User: The target is a DUF4145 domain-containing protein from Actinomycetes: MTNADEVLRQARGVLGGTHAVPAAQVSRVAAILARQALEELIVERLAQLGAQAPGATMRSKLVCLRGLGDDAAAESAMIAWDGLSRACHLHAYELMSTPEEVGYLIGLVEALLEPSEAGTSAAG

The starting design is a 68-residue minibinder: MSRREEAEEVLRALERIEARGPDAALVARAYRSLIARNAESEDSLLDALEDMDDEDFDDFAEAVEELD

Folding the sequences together gives this model.
């Protein structure tokens, strides 16, 4: 948790202008950091639910998370993953993600820092 | 210039960027993680860059060049 939390703080700092990042690359760099944090958080949540999927794609991990009964976290993570992945791969011919859009996606990832304890039946 | 040589130049550019200070190092580490998650060696990063589609490599190299 400490690493993902620190990485997300860095992503917020990039968006907020507290790091010397060229303006044209701010949203991309912030999105890369946030996506990295998201990957770590999803692996941890799966491990907490007794599921280890080494080598699985992020899409497969997210489907697994949904199937294990944490629907809200899985839905938020899917939205964040899709949006952050687009923001990471901005081209001159595509619409750029706005700082506000990336900030919203970071917010979805930040919500995953808190453990989900809604379900008690799977782990006991 | 071969794709391998171009990839080596990109990695050297990331090293130059990283050496500039903590803000630049943050950016360089972000770009490294984009091309190879959990890659901790220069060889793994070079392999990842050599395996990229030409369009993806050109986009990545341009982004690094703008930082350099």
């Amino acid at each position: 948790m400490t690493n993902a939390d620190e990485v997300l703080r860095q992503a917020r700092g990039v968006l907020g202008g507290t790091h010397a990042v060229p303006a044209a690359q701010v949203s991309r760099v912030a999105a890369i950091l946030a996506r990295q944090a998201l990957e770590e958080l999803i692996v941890e949540r799966l491990a907490q639910l007794g599921a280890q999927a080494p080598g699985a794609t992020m899409r497969s991990k997210l489907v697994c998370l949904r199937g294990l009964g944490d629907d809200a976290a899985a839905e938020s993570a899917m939205i964040a993953w899709d949006g952050l992945s687009r923001a990471c791969h901005l081209h001159a011919y595509e619409l750029m993600s706005t700082p506000e859009e990336v900030g919203y996606l970071i917010g979805l990832v930040e919500a995953l820092l808190e453990p989900s304890e809604a379900g008690t039946s799977a782990a006991g | 210039m071969s794709r391998r040589e171009e990839a080596e130049e990109v990695l050297r550019a990331l090293e130059r960027i990283e050496a500039r200070g903590p803000d630049a190092a943050l950016v360089a580490r972000a770009y490294r993680s984009l091309i190879a998650r959990n890659a901790e060696s220069e060889d793994s990063l070079l392999d990842a860059l050599e395996d990229m589609d030409d369009e993806d490599f050109d986009d990545f190299a341009e982004a690094v060049e703008e930082l350099d």

Where does it sit?

Model: Its second and fourth helices lie against a mostly helical site. The target offers hydrophobic V21, V29, I32 and L33, polar Q10, Q25, R28, R35 and Q36, and loop residues including H19, A20, P22 and L90. All structures and outcomes here are predictions from a structural model, plausible but untested by experiment. Each round is compared with the incumbent, the best design so far. Substituted residues are always the binder's, and the partners they touch are the target's.

User: What do D23T, V27Y and D59Q do?

Model: D23 hydrogen-bonds to the target's H19 and A20 backbone, V27 rests against V21 and V29, and D59 grazes H91. The modelled interaction gets much weaker, with no reliable placement of the binder. Tyrosine may overfill valine's space, and threonine may miss aspartate's bonds.

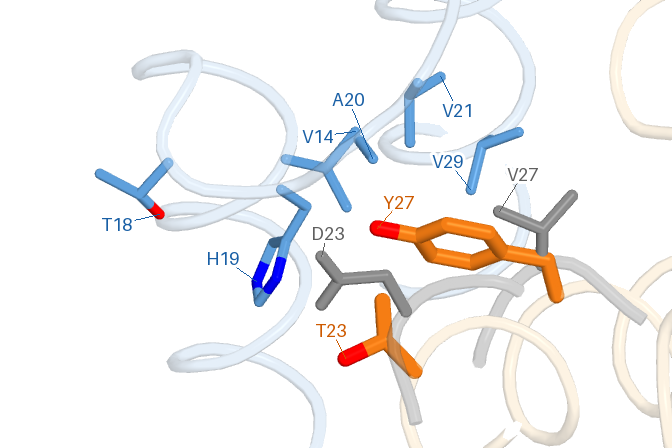
V27Y and D23T near target H19, A20, V21 and V29, with old side chains gray, new ones orange and target residues blue. Only one of the repeated predictions is pictured each time, with dashes for its possible hydrogen bonds; some don't hold up in repeat predictions, and the text doesn't count them.

User: How about L26A, E66R and L67I?

Model: L26 nestles against the target's Q10, H19 and L33, E66 hydrogen-bonds to Q25, and L67 touches P22 and Q25. The set is predicted to be very harmful. No trustworthy pose emerges, perhaps because alanine leaves leucine's space unfilled.

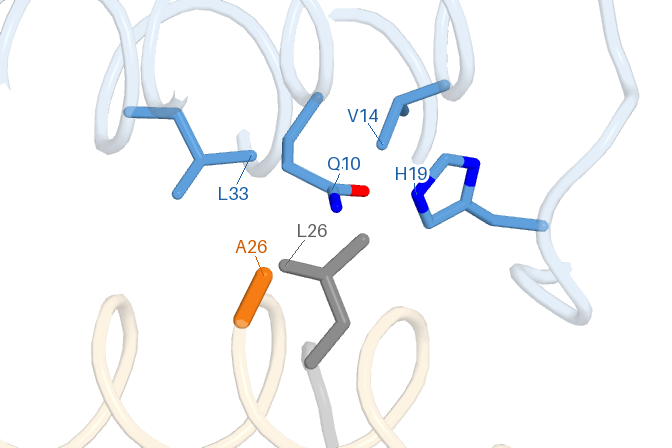
L26A with target Q10, V14, H19 and L33.

User: And Y31M, R37I and E66F?

Model: Y31 hydrogen-bonds to the target's Q25, as E66 does, and lies against R28, V29 and I32. R37 forms a salt bridge with E39 but sits near the like-charged R35. The modelled interaction gets weaker. The binder shifts: I37 meets I32, R35 and C88, and F66 meets P22, but M31 hardly reaches the target and D23 leaves H19. The lost hydrogen bonds probably outweigh the new packing.

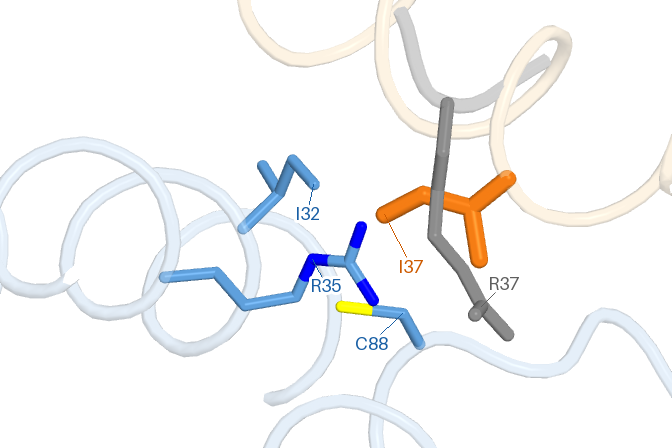
R37I with target I32, R35 and C88, the old binder overlaid on the new pose.

User: What about D23N, A30K and R37Q?

Model: D23 holds the target's H19 loop, A30 tucks against I32 and L33, and R37 pairs with E39. These are predicted to be severely harmful, leaving the binding mode uncertain. A long, charged lysine seems ill suited to alanine's hydrophobic spot.

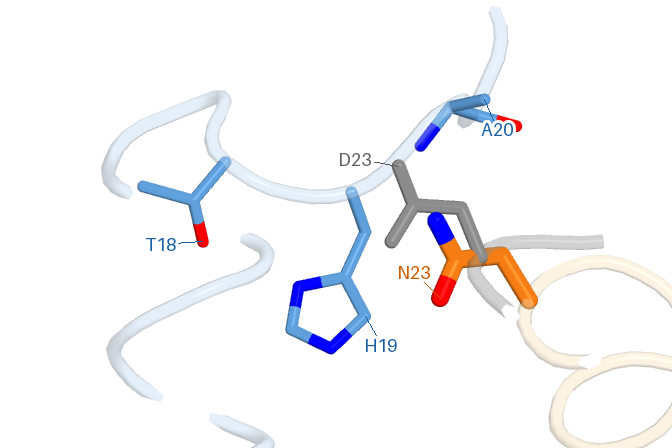
D23N with target T18, H19 and A20.

User: What happens with V27I, Y31F and E62R?

Model: V27 touches the target's V21 and V29, Y31 bonds to Q25, and E62 has no lasting partner. The modelled interaction weakens. I27 keeps valine's contacts and R62 finds none. F31 retains R28 and V29 but loses I32 and, lacking a hydroxyl, the Q25 bond, which may explain the decline.

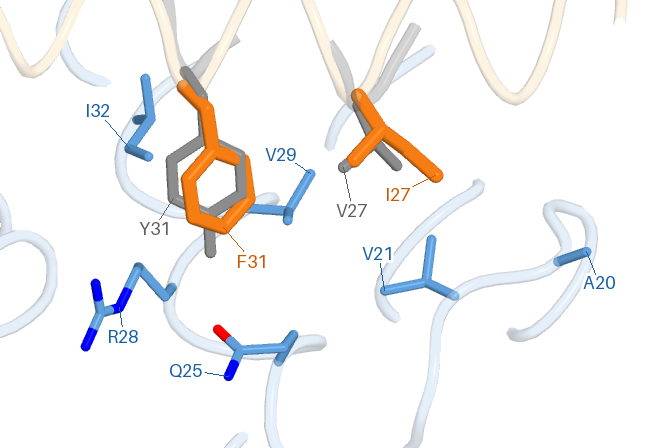
Y31F and V27I with target V21, Q25, R28, V29 and I32.

User: Suppose V27I and Y31F come with D23N?

Model: The original residues engage the target's V21 and V29, Q25, and H19 loop, respectively. This time the modelled interaction gets far weaker, with no dependable pose. Since the previous round still docks, the loss of aspartate's charge is suspect, although E62R is also absent.

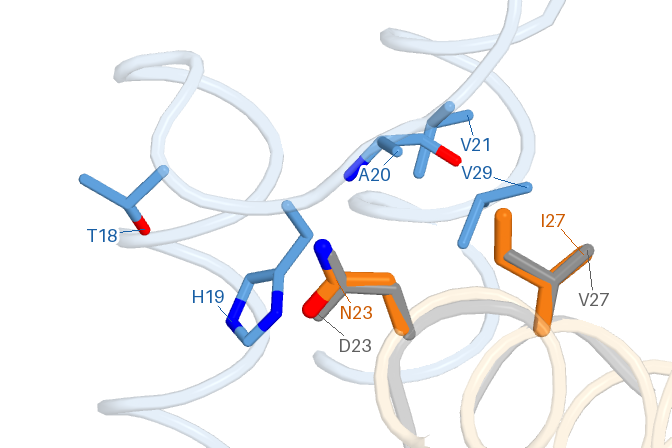
D23N and V27I, overlaid on the earlier pose, with target H19, A20, V21 and V29.

User: What do L34I and D59Y do?

Model: L34 lies against the target's I32 and C88, while D59 only brushes H91. The pair is predicted to be harmful. I34 trades C88 for L90, Y59 touches L90 and hydrogen-bonds to R28, and the binder's A30 loses target L33. Helix 2 may sit less snugly, but the contacts give no clear explanation.

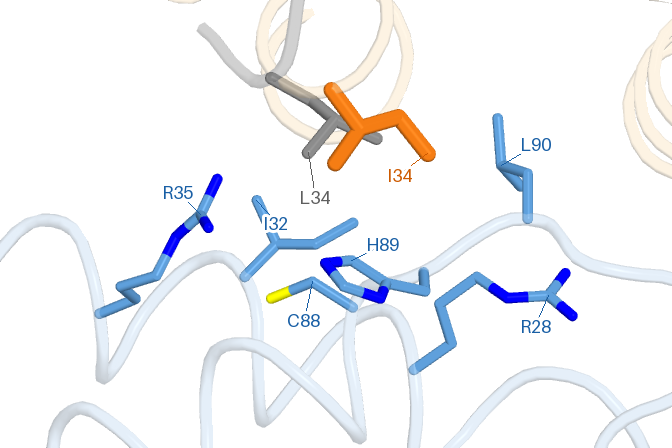
L34I with target I32, C88 and L90.

User: And L26R, L34I and L67M?

Model: These leucines cover the target's Q10, H19 and L33, then I32 and C88, then P22 and Q25. The predicted harm is large, and no convincing complex forms. Burying arginine's charge beside target L33 is one plausible cost.

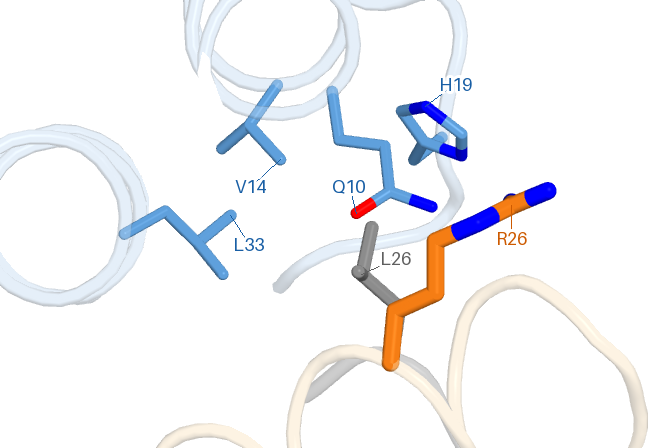
L26R, overlaid on the earlier pose, with target Q10, H19 and L33.

User: How do R37Y, D59E and A63P fare?

Model: R37 pairs with the target's E39, D59 skims H91, and A63's backbone hydrogen-bonds to Q25. The modelled interaction becomes much weaker, and the binder's position is unresolved. Proline may distort helix 4, and tyrosine cannot keep the salt bridge.

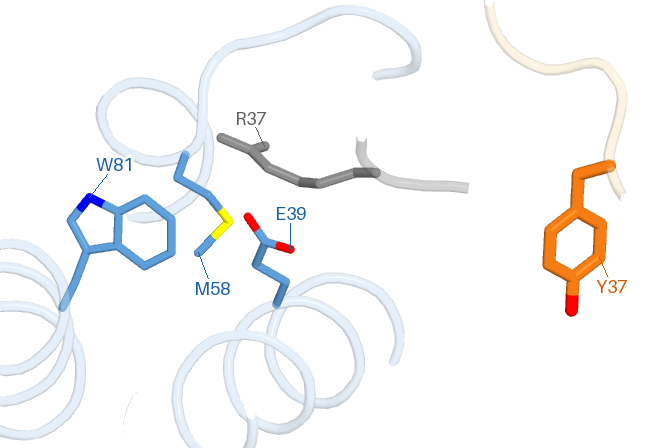
R37Y, overlaid on the earlier pose, with target E39, M58 and W81.

User: What about L26F, S33F and L67T?

Model: L26 sits against the target's Q10, H19 and L33, S33 just reaches I32 and Q36, and L67 meets P22 and Q25. Together they are predicted to be very harmful, with no credible pose. The added rings may crowd the interface.

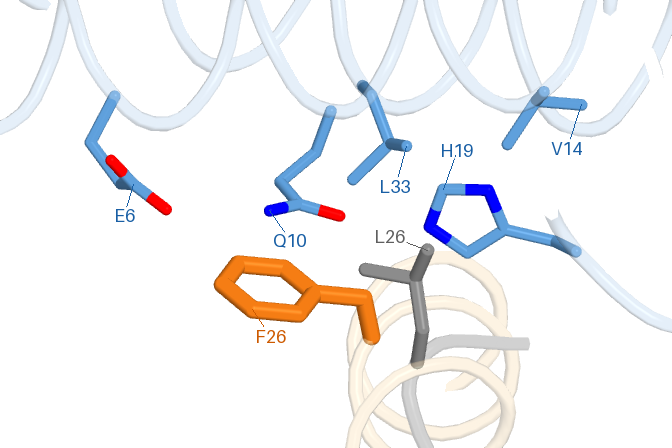
L26F with target Q10, V14, H19 and L33.

User: What about S33I and L34F?

Model: S33 makes only glancing contact with the target's I32 and Q36, and L34 touches I32 and C88. The modelled interaction gets stronger, and this design becomes the incumbent. I33 now presses against I32 and Q36, while F34 keeps leucine's partners. More hydrophobic surface around target I32 probably helps, though neither substitution can be credited alone.

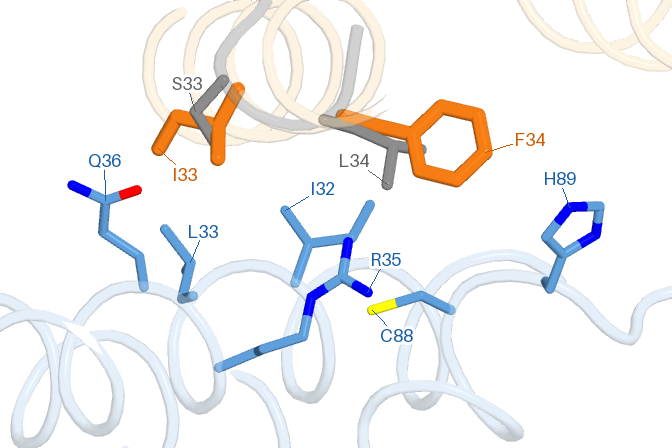
L34F and S33I with target I32, Q36 and C88.

User: What follows from L26E, V27D and I33R?

Model: L26 covers the target's Q10, H19 and L33, V27 covers V21 and V29, and I33 covers I32 and Q36. The modelled interaction gets drastically weaker, without a reliable pose. Charged groups would have to shed water against a largely nonpolar surface, which is likely costly.

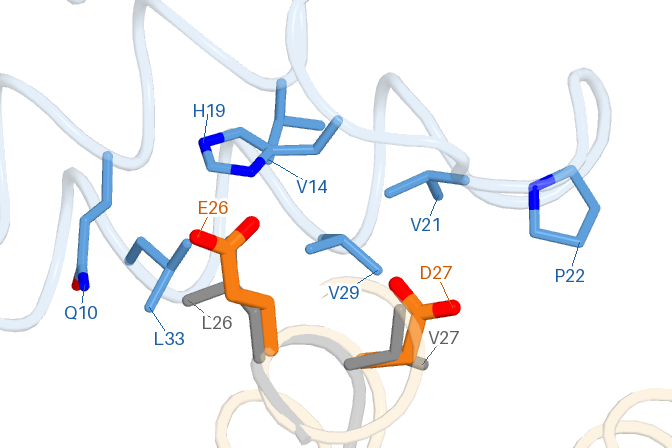
L26E and V27D, overlaid on the earlier pose, with target H19, V21, V29 and L33.

User: And A30I with D59T?

Model: A30 fits against the target's I32 and L33, whereas D59 scarcely touches H91. The pair is predicted to be highly harmful, and docking becomes uncertain. Isoleucine is hydrophobic too, so position 30 may simply lack room.

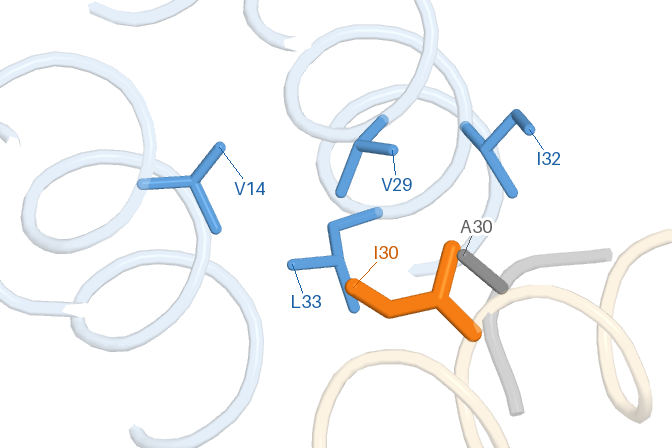
A30I with target V29, I32 and L33.

User: What do D23R and L26A do?

Model: Both original residues touch the target's H19, with D23 also holding A20, and L26 reaching Q10 and L33. The modelled interaction weakens sharply. R23 still touches H19 but hydrogen-bonds to the T18 backbone instead, and A26 hardly reaches Q10 or L33. This end of helix 2 appears to lose its grip.

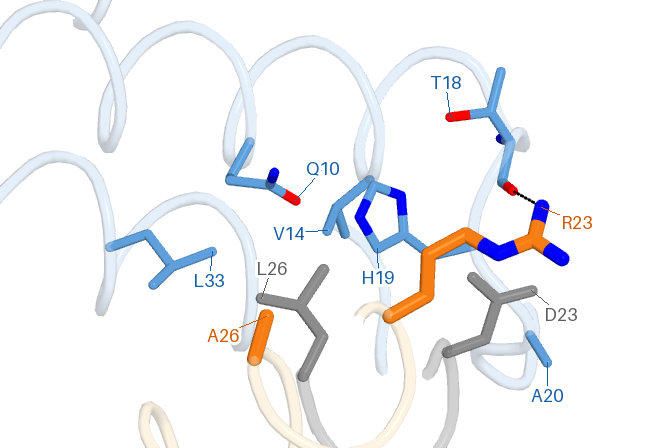
D23R and L26A with target Q10, T18, H19, A20 and L33.

User: How about L45P, D56E and A63L?

Model: L45 has no steady partner, D56 grazes the target's H89, and A63 now only skims Q25 and R28. The set is predicted to be helpful and joins the incumbent. The longer E56 hydrogen-bonds to H89, while L63 settles against Q25 and R28, its backbone bonding to Q25. P45 makes no steady contact, so the gain plausibly comes from helix 4's longer reach.

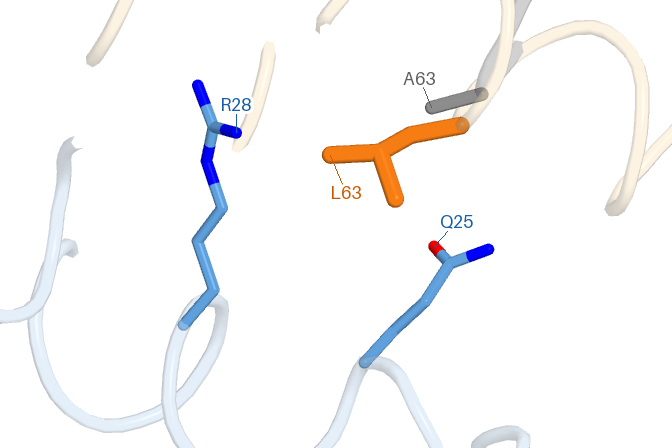
A63L with target Q25 and R28.

User: What happens with Y31L and L63M?

Model: Y31 bonds to the target's Q25 and touches V29 and I32, while L63 engages Q25 and R28. The modelled interaction gets weaker. L31 loses steady contact, M63 keeps only R28, and the binder's D23 and V27 let go of A20 and V21. New polar links, from D59 to R28 and E66 to Q25, apparently cannot compensate.

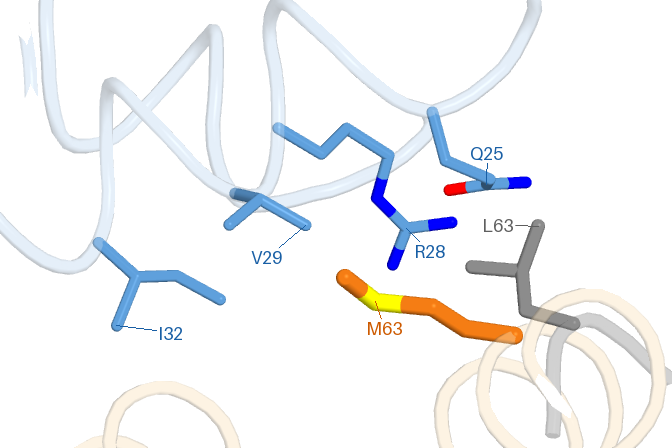
L63M with target Q25, R28, V29 and I32.

User: And L26V, A30L and E56K?

Model: L26 touches the target's Q10, H19 and L33, A30 touches I32 and L33, and E56 bonds to H89. The prediction is that these are very harmful. The binder docks differently, with V26 on H19, L30 on Q10 and H19, and K56 bonding to Q36 and E39. Extra bulk at position 30 may force it from its original seat.

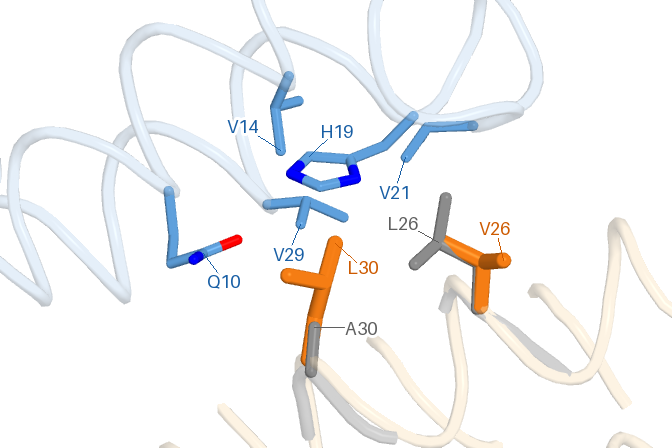
A30L and L26V with target Q10, H19 and V29, the old binder overlaid on the new pose.

User: What do E15D, Y31Q and R37S do?

Model: E15 has no stable contact. Y31 bonds to the target's Q25 and touches V29 and I32, and R37 pairs with E39 and touches W81, close to R35. The modelled interaction gets stronger, making this the incumbent. Q31 hydrogen-bonds to R28 and S37 to R35, while D15 stays clear and the binder's E56 and L63 lose their hydrogen bonds. Neutral polar groups seem to suit these arginines, and serine removes a likely charge repulsion.

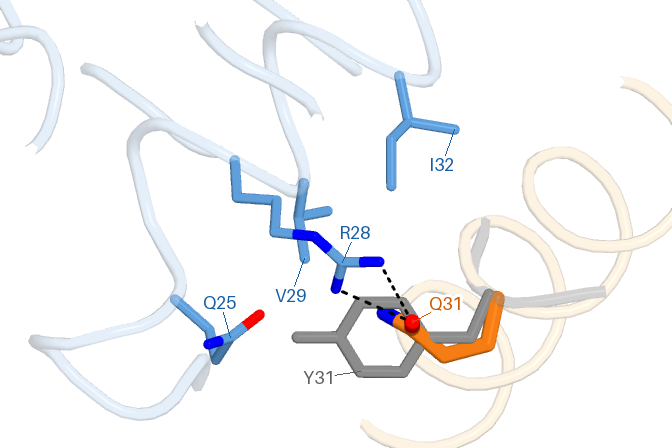
Y31Q with target Q25, R28, V29 and I32.

User: What about L26I, R29S and F34T?

Model: L26 touches the target's Q10, H19 and L33, R29 hydrogen-bonds to Q10, and F34 lies against I32 and C88. The set is predicted to be harmless but no improvement, so the incumbent stays. I26 keeps Q10 and H19, S29 loses contact, and T34 hydrogen-bonds to R28, perhaps offsetting the lost packing.

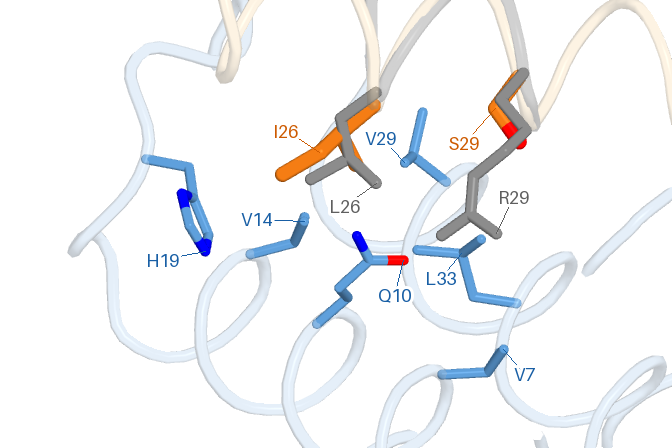
L26I and R29S with target Q10, H19 and L33.

User: Which design is best overall?

Model: The one carrying E15D, Y31Q, S33I, L34F, R37S, L45P, D56E and A63L: MSRREEAEEVLRALDRIEARGPDAALVARAQRIFIASNAESEDSPLDALEDMDDEEFDDFAELVEELD

Its modelled interaction is far stronger than the starting design's, and its interface is confidently predicted.

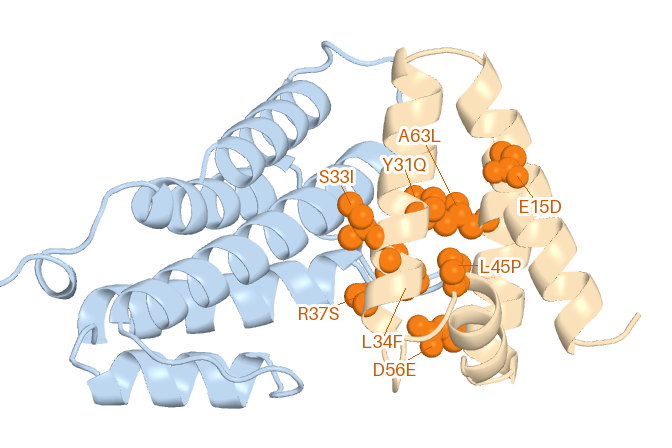
The final complex, with the target pale blue, the binder pale orange and side chains that differ from the start as orange spheres.

User: What does this target want from a binder?

Model: Substitutions always come in groups here, so each preference is an inference. The predictions favor an interface carried by helix 2, with aspartate at 23 for the target's H19 loop, leucine or perhaps isoleucine at 26, valine at 27 against V21, and a small alanine at 30. They favor hydrophobic side chains at 33 and 34 around target I32, though threonine at 34 appears tolerable. Neutral hydrogen-bonding residues at 31 and 37 suit the target's R28 and R35. Helix 4 adds support, with D59 and F60 against L90, and leucines at 63 and 67 against Q25 and P22.

The predictions argue against replacing D23, putting charge at 26 or 27, shrinking 26 to alanine, enlarging 30, using a purely nonpolar residue at 31, or placing proline at 63.